Client: The site on this target, the CI repressor of phage 186 or perhaps one domain of it, mixes greasy side chains with acidic and basic ones. How does a nanobody cover the grease without stranding the charges?

The target sequence: MEWLVTGAGRKFDDGQLDIFKIPKKKLIDGQLFDANYLMFDKAFFLPSQPQMKEPQVILDGEIQYIADCKFAEVYDGKWLVDIEGKISIRDLTRIPIRRVRVSGVGMAFDCELDDIKVLARIVMTCS

The starting nanobody: EVQLVESGGGLVQAGGSLRLSCVASGISSGLPTMAWYRQPPGNERDWVATIMTRSTNYADSVKGRFTVSRDNAKNTLYLQMNSLEPEDTATYYCWDNFNDIWGQGTLVTVSS

Predicted starting complex, target first:
């Protein structure tokens, strides 16, 4: 069997080495619910992107986001955040002395970074 | 459905004070993160203040003069405005951050 498939008489399972199995969650009314997994070829991600440590797919309406739940610091960008028990995807802009501007839902507002719980970094938007 | 109703606006002389109220309904548990915005005549809405469980944050233009507070038992958000200036003239709106819901606004006019 292996000989006929490859012509070299060897077994290869390169597909398993090149596949990410990434858990998926649905974001509904500020809450996350477990969903299926998505299977990604590792080549789907750009070589210049940092290696993700704890990837997740977040479905928010009709938009799918790829997020990493492991990150070292919060910087300007798109993040999954928990604001007072409501989870949403927001743009964060750092402001001096541990503050942040929160936008992406309605109008922007400023708060202290410690007033929100940052859950994951949004690496990619897939629509 | 969340509904927000502002009140307490009116005409006041410079240096005076007003307290605005925002009553929220349709909230199943506590008030979410809430904010005040204002829209001066002919201009866009500007952020004024945000109240969260552990903190309040203010625009630089109102720090030390305005205080936001809330009464969770009444689902009511307050904006105490002191040392009012003519530049504070605007329609004031409360806003529910999560649901992106606005009240109808209450007009504050500060005369010199």
């Amino acid at each position: 069997m292996e000989w006929l498939v490859t012509g070299a008489g060897r077994k290869f399972d390169d597909g398993q080495l090149d596949i990410f199995k990434i858990p998926k969650k649905k974001l509904i009314d500020g809450q996350l619910f477990d969903a299926n997994y998505l299977m990604f070829d590792k080549a789907f991600f750009l070589p210049s992107q940092p290696q993700m440590k704890e990837p997740q797919v977040i479905l928010d309406g009709e938009i799918q986001y790829i997020a990493d739940c492991k990150f070292a610091e919060v910087y300007d960008g798109k993040w999954l955040v928990d604001i007072e028990g409501k989870i949403s995807i927001r743009d964060l802009t750092r402001i001096p002395i541990r503050r942040v501007r929160v936008s992406g839902v309605g109008m922007a507002f400023d708060c202290e970074l410690d007033d929100i719980k940052v859950l994951a970094r949004i690496v990619m938007t897939c629509s | 459905e969340v509904q927000l109703v502002e009140s307490g606006g009116g005409l006041v002389q410079a240096g005076g004070s007003l307290r605005l109220s925002c009553v929220a309904s349709g909230i199943s548990s506590g008030l979410p993160t809430m904010a005040w915005y204002r829209q001066p005549p002919g201009n866009e809405r500007d952020w004024v203040a945000t109240i969260m469980t552990r903190s309040t944050n203010y625009a630089d233009s109102v720090k030390g003069r305005f205080t936001v507070s809330r009464d969770n038992a009444k689902n009511t958000l307050y904006l105490q405005m002191n040392s009012l200036e003519p530049e504070d003239t605007a329609t004031y709106y409360c806003w529910d951050n999560f649901n992106d819901i606005w009240g109808q606004g209450t007009l504050v006019t500060v005369s010199s």

Consultant: That takes a fit in both shape and polarity. At the outset, its framework and binding loops (CDRs) cover target Met107 and Phe109, while CDR2 hydrogen-bonds to target Glu84 and Asp115. All structures and binding outcomes here are computed, not measured. Numbering runs sequentially along each chain, with no antibody scheme. Every swap is in the nanobody, and each trial is compared with the parent sequence, the best design so far.

Client: Phe98 in CDR3 rests against target Gly30 and Lys86. Is Phe98→Asp predicted to be good or bad for binding?

Consultant: Good, and it enters the parent sequence. Position 98 now makes a backbone hydrogen bond to target Lys86. An acid may suit this basic neighbour, though no salt bridge appears and nearby contacts also shift.

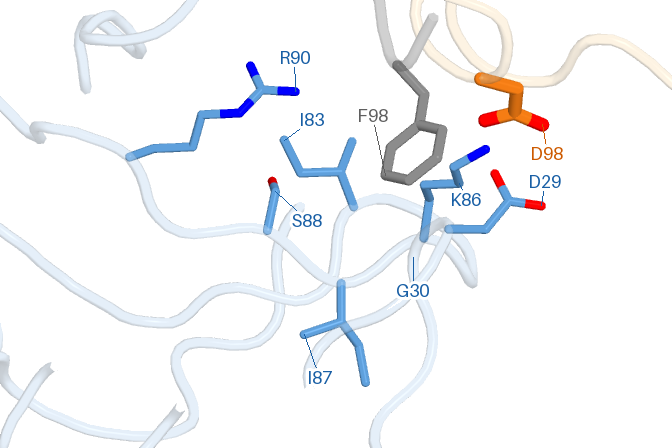
Phe98→Asp near target Gly30, Lys86 and Arg90, with the old side chain gray, the new one orange and target residues blue. Here and below, any dashes link polar atoms that lie close in one sampled model; a bond that most other predictions lack is treated as absent in the text.

Client: Asn97 in CDR3 hydrogen-bonds to target Arg90. Does the Asn97→Tyr variant hold on more tightly in the model?

Consultant: Seemingly not; its grip stays similar, so Asn97 remains. Tyrosine keeps a bond to target Arg90 and lies against target Ile83 and Phe109. Binder Thr33 loses touch with that isoleucine, perhaps offsetting the gain.

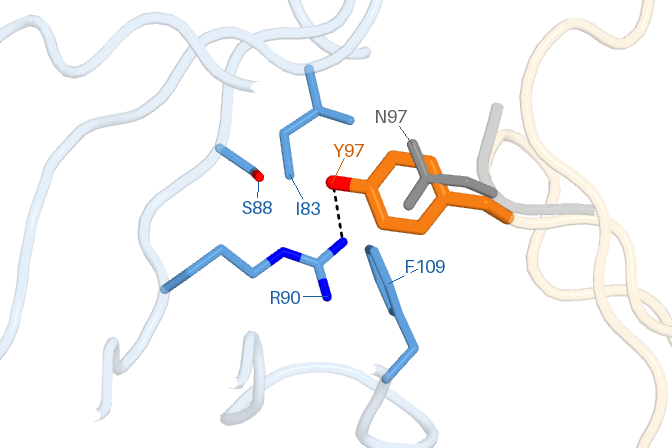
Asn97→Tyr among target Ile83, Arg90 and Phe109.

Client: Thr50 in CDR2 sits against target Phe109. Should I expect Thr50→Ile to leave binding intact, or change it?

Consultant: Expect a change for the better, and this swap is carried forward. Isoleucine meets the same ring, which binder Met52 now reaches too. Trading a hydroxyl for hydrocarbon probably suits this greasy surface.

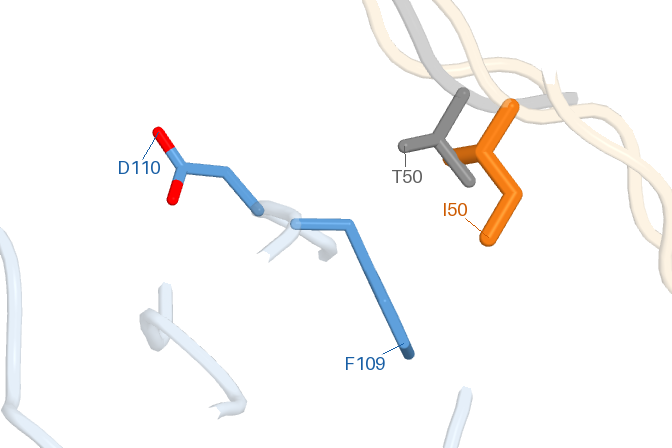
Thr50→Ile beside target Phe109 and Asp110.

Client: In the parent sequence, Thr33 of CDR1 hydrogen-bonds to target Glu84, and Asp98 has its backbone bond to target Lys86. Is Thr33→Ile with Asp98→Glu expected to enhance or reduce affinity?

Consultant: It is expected to reduce it greatly. Ile33 touches target Glu84 but has no hydroxyl to offer, and Glu98 only grazes target Lys86. Bonds to target Met107 and Arg90 also go. Lost polar pairing is a plausible cause, but neither swap can be singled out.

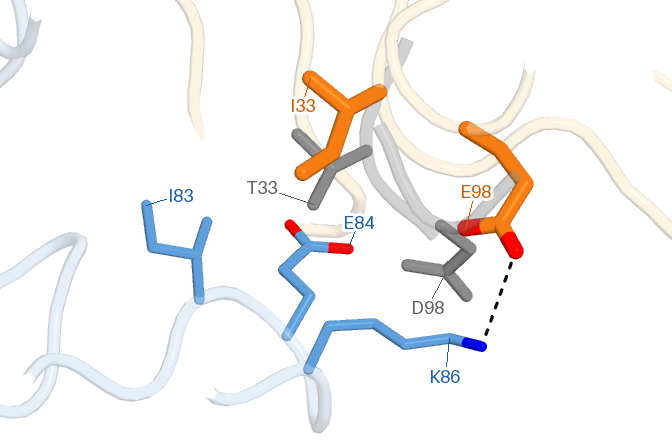
Thr33→Ile and Asp98→Glu with target Ile83, Glu84 and Lys86.

Client: Take Asp98→Pro alone, at the residue whose backbone bonds to target Lys86. Is that variant predicted to bind worse than the parent sequence?

Consultant: Yes, worse. Proline hardly reaches the lysine, and the bond disappears. Its ring restricts the backbone and removes the amide hydrogen, which may disturb how the loop lies.

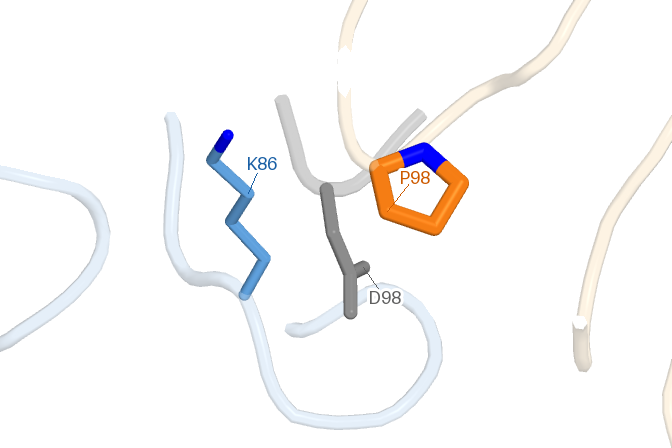
Asp98→Pro next to target Lys86.

Client: Back to Thr33, the partner of target Glu84. After Thr33→His, does the modelled nanobody bind more or less avidly?

Consultant: Far less avidly, it seems. Histidine still bonds to the glutamate and also touches target Ile83, while binder Met52 comes off target Phe109. A hydrogen bond alone is apparently not enough; I suspect the position needs a small side chain.

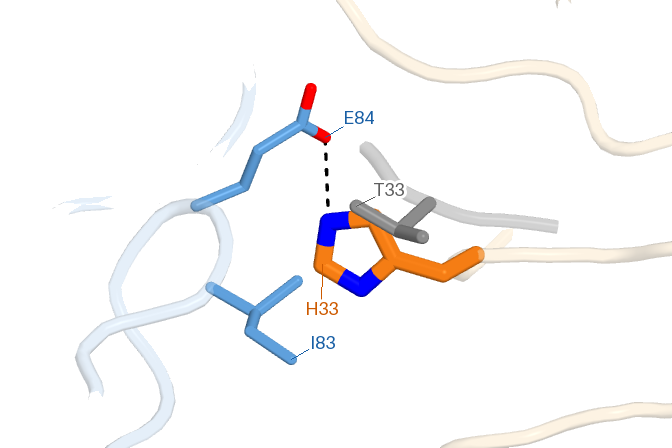
Thr33→His beside target Ile83 and Glu84.

Client: Asn99 in CDR3 has no lasting contact with the target. Is Asn99→Asp good or bad for predicted binding?

Consultant: Neither, so Asn99 stays. The aspartate just brushes target Lys86, probably too loosely for the opposite charges to matter.

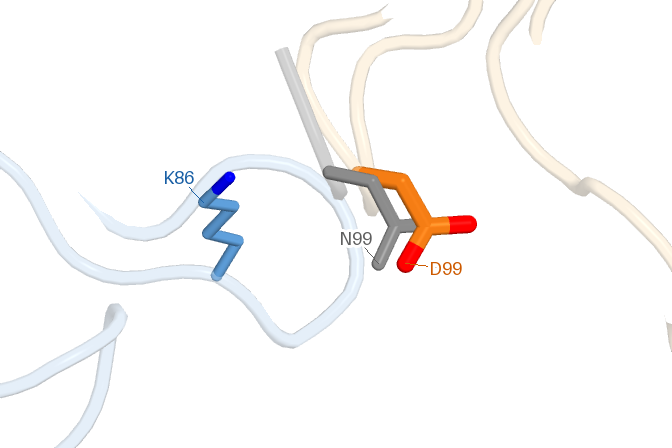
Asn99→Asp near target Lys86.

Client: Pro32 in CDR1 leans on target Glu84. Is the Pro32→Ile variant predicted to hold on more tightly?

Consultant: Seemingly not; its grip loosens. Isoleucine touches the same glutamate, so the contacts don't explain the loss. Proline's rigidity may help shape the loop.

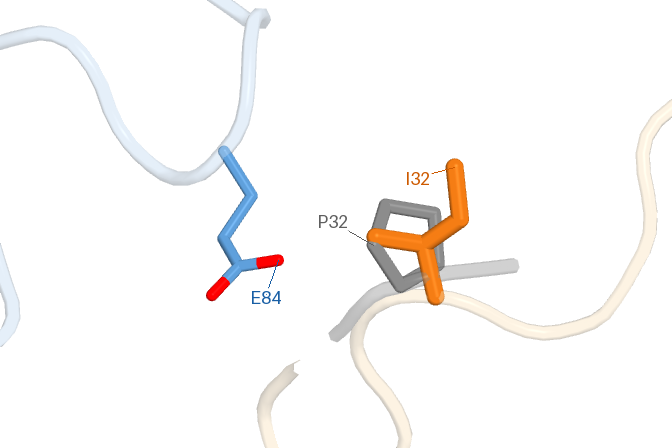
Pro32→Ile against target Glu84.

Client: And Pro32→Ala, at that same contact with target Glu84? Should I expect binding to stay intact or change?

Consultant: Expect a change for the worse. Alanine scarcely meets the glutamate. A larger and a smaller replacement both fall short, which suggests the proline ring itself matters.

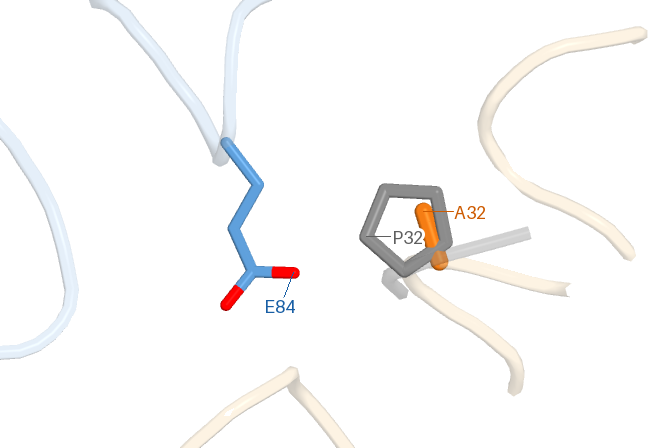
Pro32→Ala near target Glu84.

Client: Thr53 in CDR2 bonds to target Glu84 through both backbone and side chain, and Asp98's backbone bonds to target Lys86. Is Thr53→Arg with Asp98→Glu expected to be affinity-enhancing or affinity-reducing?

Consultant: Expected to be reducing. Both backbone bonds survive and both new residues lie against their partners, but the threonine's side-chain bond is gone. Opposite charges meet without forming salt bridges, perhaps for want of the right geometry. The loss could come from either swap.

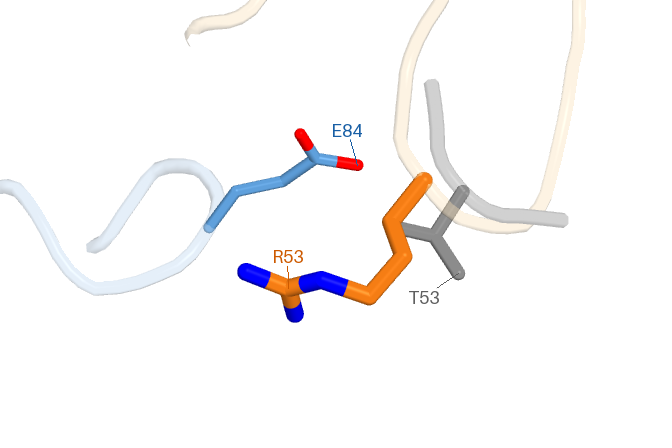
Thr53→Arg, one swap of the pair, beside target Glu84.

Client: Asn97 still bonds to target Arg90. Is the Asn97→Arg variant worse than the parent sequence in the predictions?

Consultant: No, it is equivalent, and isn't kept. The arginine bonds to the backbone of target Ile83 and lies along that residue and target Lys86. It also brings positive charge close to target Arg90, which may cancel the benefit.

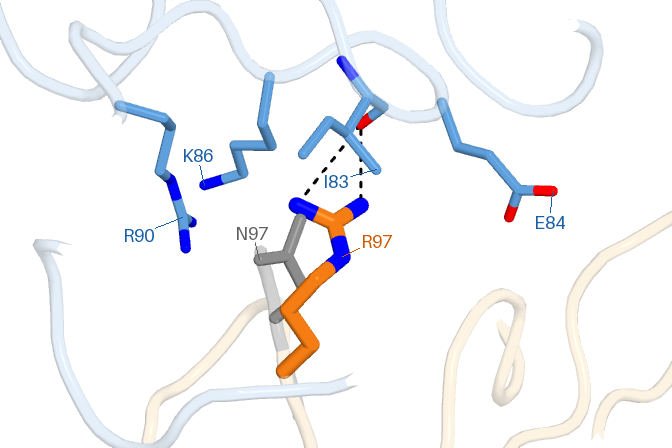
Asn97→Arg among target Ile83, Glu84, Lys86 and Arg90.

Client: Ser55 in CDR2 hydrogen-bonds to target Asp115, and Asp98's backbone to target Lys86. After Ser55→Arg with Asp98→Tyr, is predicted binding more or less avid?

Consultant: More avid, it seems, and both swaps join the parent sequence. Arg55 forms salt bridges with target Glu112, Asp114 and Asp115, and binder Arg54 now pairs with target Asp114. Tyr98 keeps the backbone bond, while binder Asn97 trades target Arg90 for the backbone of target Ile83. Positive charge plausibly suits the acidic cluster, but the credit belongs to the pair.

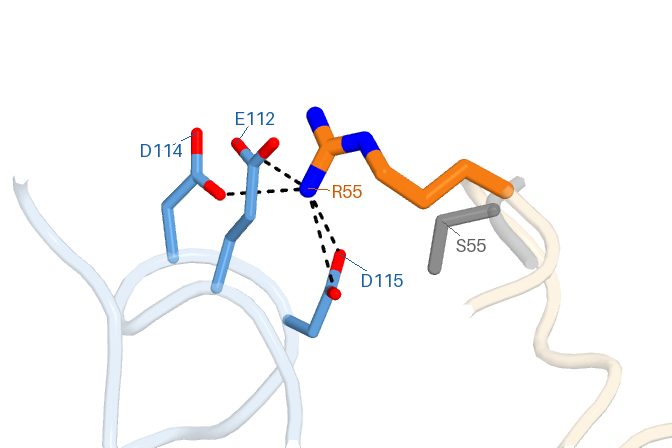
Ser55→Arg, one swap of the pair, facing target Glu112, Asp114 and Asp115.

Client: Thr33 bonds to target Glu84, and Arg55 bridges those three acids. Good or bad for predicted binding: Thr33→Arg with Arg55→Tyr?

Consultant: Very bad. No reliable bound arrangement emerges, so I can't describe new contacts. Bulk at position 33 is a suspect, given the histidine result, but the two swaps aren't separated.

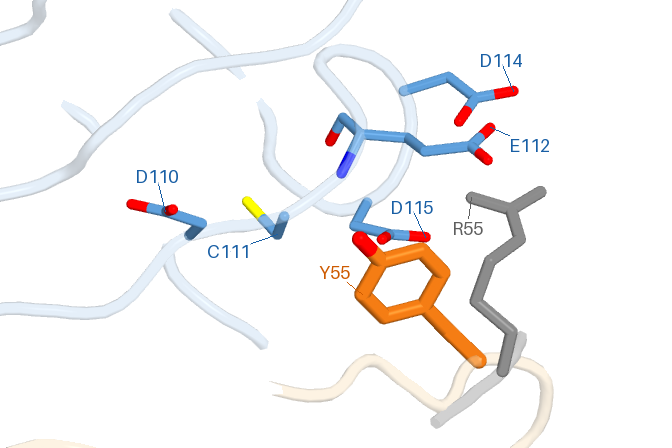
Arg55→Tyr, with the variant laid onto the earlier design's pose, near target Glu112, Asp114 and Asp115.

Client: Thr53 has its backbone and side-chain bonds to target Glu84. Does the Thr53→Gln variant hold on more tightly in the model?

Consultant: Seemingly not; its grip stays similar, and Thr53 is retained. Only the backbone bond persists, while binder Tyr98 settles against target Gly85 and Lys86. The threonine's hydroxyl therefore looks dispensable here.

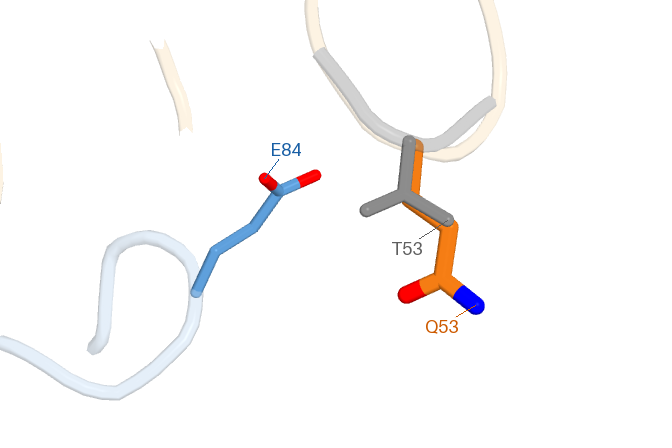
Thr53→Gln beside target Glu84.

Client: Ile50 covers target Phe109, while Asn57 in CDR2 touches target Cys111 and bonds to target Asp115. Should I expect Ile50→Phe with Asn57→Tyr to leave binding intact, or change it?

Consultant: Expect a change for the worse. Both keep those contacts, and Tyr57 adds a bond to the backbone of target Glu112. But the nanobody shifts, breaking the bonds from binder Thr33 to target Glu84 and from binder Tyr37 to target Ala108. Two added rings may be more than this face can accommodate.

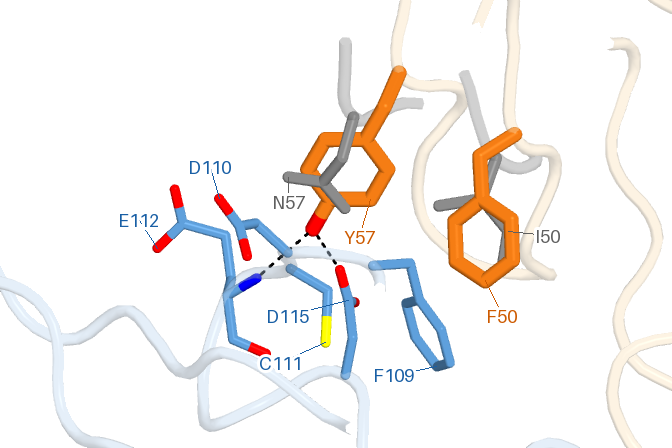
Ile50→Phe and Asn57→Tyr along target Phe109, Cys111, Glu112 and Asp115.

Client: Tyr98 bonds through its backbone to target Lys86. Is Tyr98→Phe expected to enhance or reduce affinity?

Consultant: It is expected to do neither, so tyrosine stays. Phenylalanine makes only glancing contact with the lysine and lacks the bond. That suggests neither the hydroxyl nor this bond is essential in the current parent sequence.

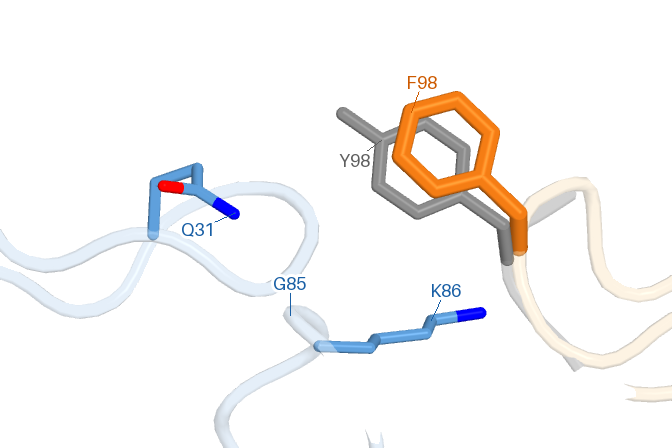
Tyr98→Phe near target Gln31, Gly85 and Lys86.

Client: Thr33 sits against target Glu84 and bonds to it, and Tyr58 in CDR2 just skims target Arg99. With Thr33→Lys and Tyr58→Glu, is predicted binding worse than for the parent sequence?

Consultant: Yes, far worse. Lys33 meets target Ile83 instead of the glutamate, and Glu58 finds no stable partner. Binder Asp60 gains a salt bridge to target Arg99, but binder Asn97 loses its bonds to target Ile83 and Lys86. This fits a need for compactness at position 33, though Glu58 may contribute.

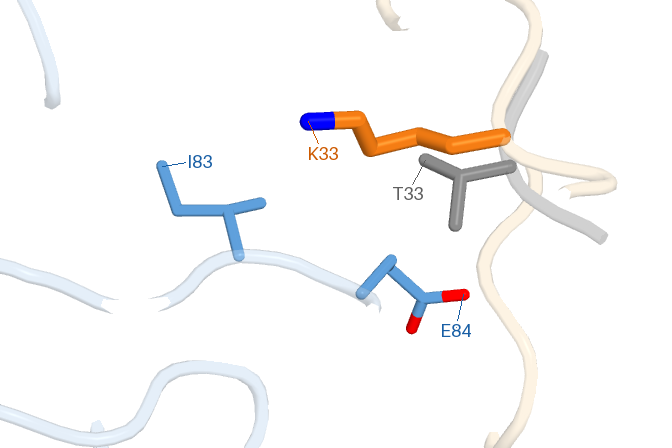
Thr33→Lys, one swap of the pair, beside target Ile83 and Glu84.

Client: Arg55 forms salt bridges with target Glu112, Asp114 and Asp115. After Arg55→Gly, does the modelled nanobody bind more or less avidly?

Consultant: Apparently neither; binding looks unchanged, and Arg55 stays. Glycine makes no lasting contact, and binder Arg54 loses its salt bridge too, while binder Asn57 switches from target Asp115 to target Arg99. Exposed salt bridges may barely repay the cost of shedding water, so the earlier paired gain can't simply be assigned to them.

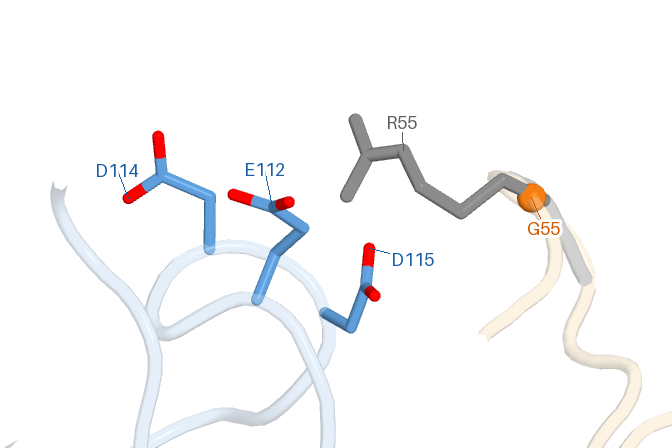
Arg55→Gly opposite target Glu112, Asp114 and Asp115.

Client: Ile50 rests on target Phe109, and Met52 in CDR2 on target Glu84 and Asp115. Is Ile50→Tyr with Met52→Arg predicted to be good or bad for binding?

Consultant: Very bad. The variant has no trustworthy placement on the target. Larger, more polar side chains may crowd the middle of the interface, but I can't divide the blame.

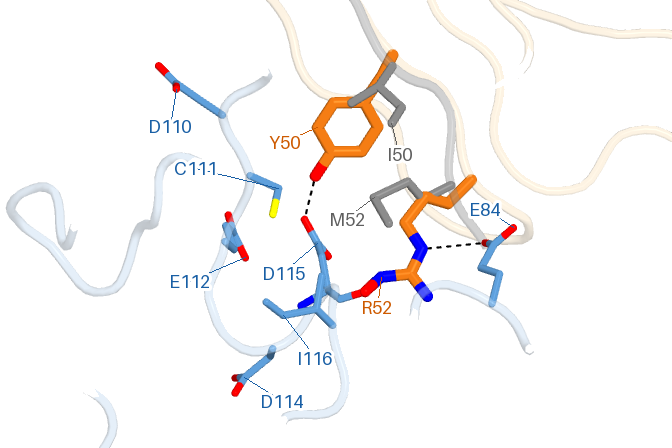
Ile50→Tyr and Met52→Arg with target Glu84, Asp110, Cys111 and Asp115.

Client: Which design comes out best overall?

Consultant: The one carrying Thr50→Ile, Ser55→Arg and Phe98→Tyr, the last by way of aspartate. It is predicted to bind far better than the start, with a confidently modelled interface.

Its sequence: EVQLVESGGGLVQAGGSLRLSCVASGISSGLPTMAWYRQPPGNERDWVAIIMTRRTNYADSVKGRFTVSRDNAKNTLYLQMNSLEPEDTATYYCWDNYNDIWGQGTLVTVSS

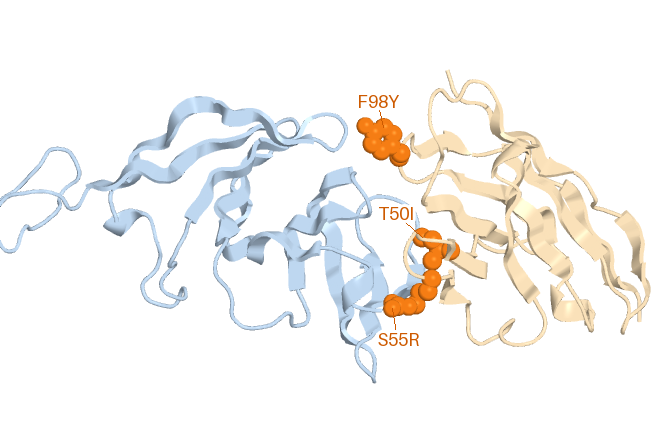
The whole final complex, with the target pale blue, the binder pale orange and side chains that differ from the start as orange spheres.

Client: So what does this target want from a binder?

Consultant: The predictions favor nonpolar cover for target Met107 and Phe109. Binder Tyr37, Arg45 and Trp102 surround the methionine, and binder Trp47 and Ile50 meet the phenylalanine. At binder position 50, isoleucine beats threonine, while aromatic rings, tried only in pairs, fare worse.

Around target Glu84, they favor the binder's rigid Pro32 and small, polar Thr33, supported by Met52 and a backbone bond from position 53. Every variant replacing Thr33 is predicted to bind far worse, although only histidine is tested alone.

The edges look more forgiving. Arginine at binder position 55 complements target Glu112, Asp114 and Asp115, yet glycine does about as well. Near target Lys86, binder position 97 accepts asparagine, tyrosine or arginine, and position 98 accepts aspartate or an aromatic ring, depending on the rest of the sequence. The predictions argue against proline at 98, replacing Pro32, bulk at 33, and assuming that extra contacts or opposite charges must improve binding.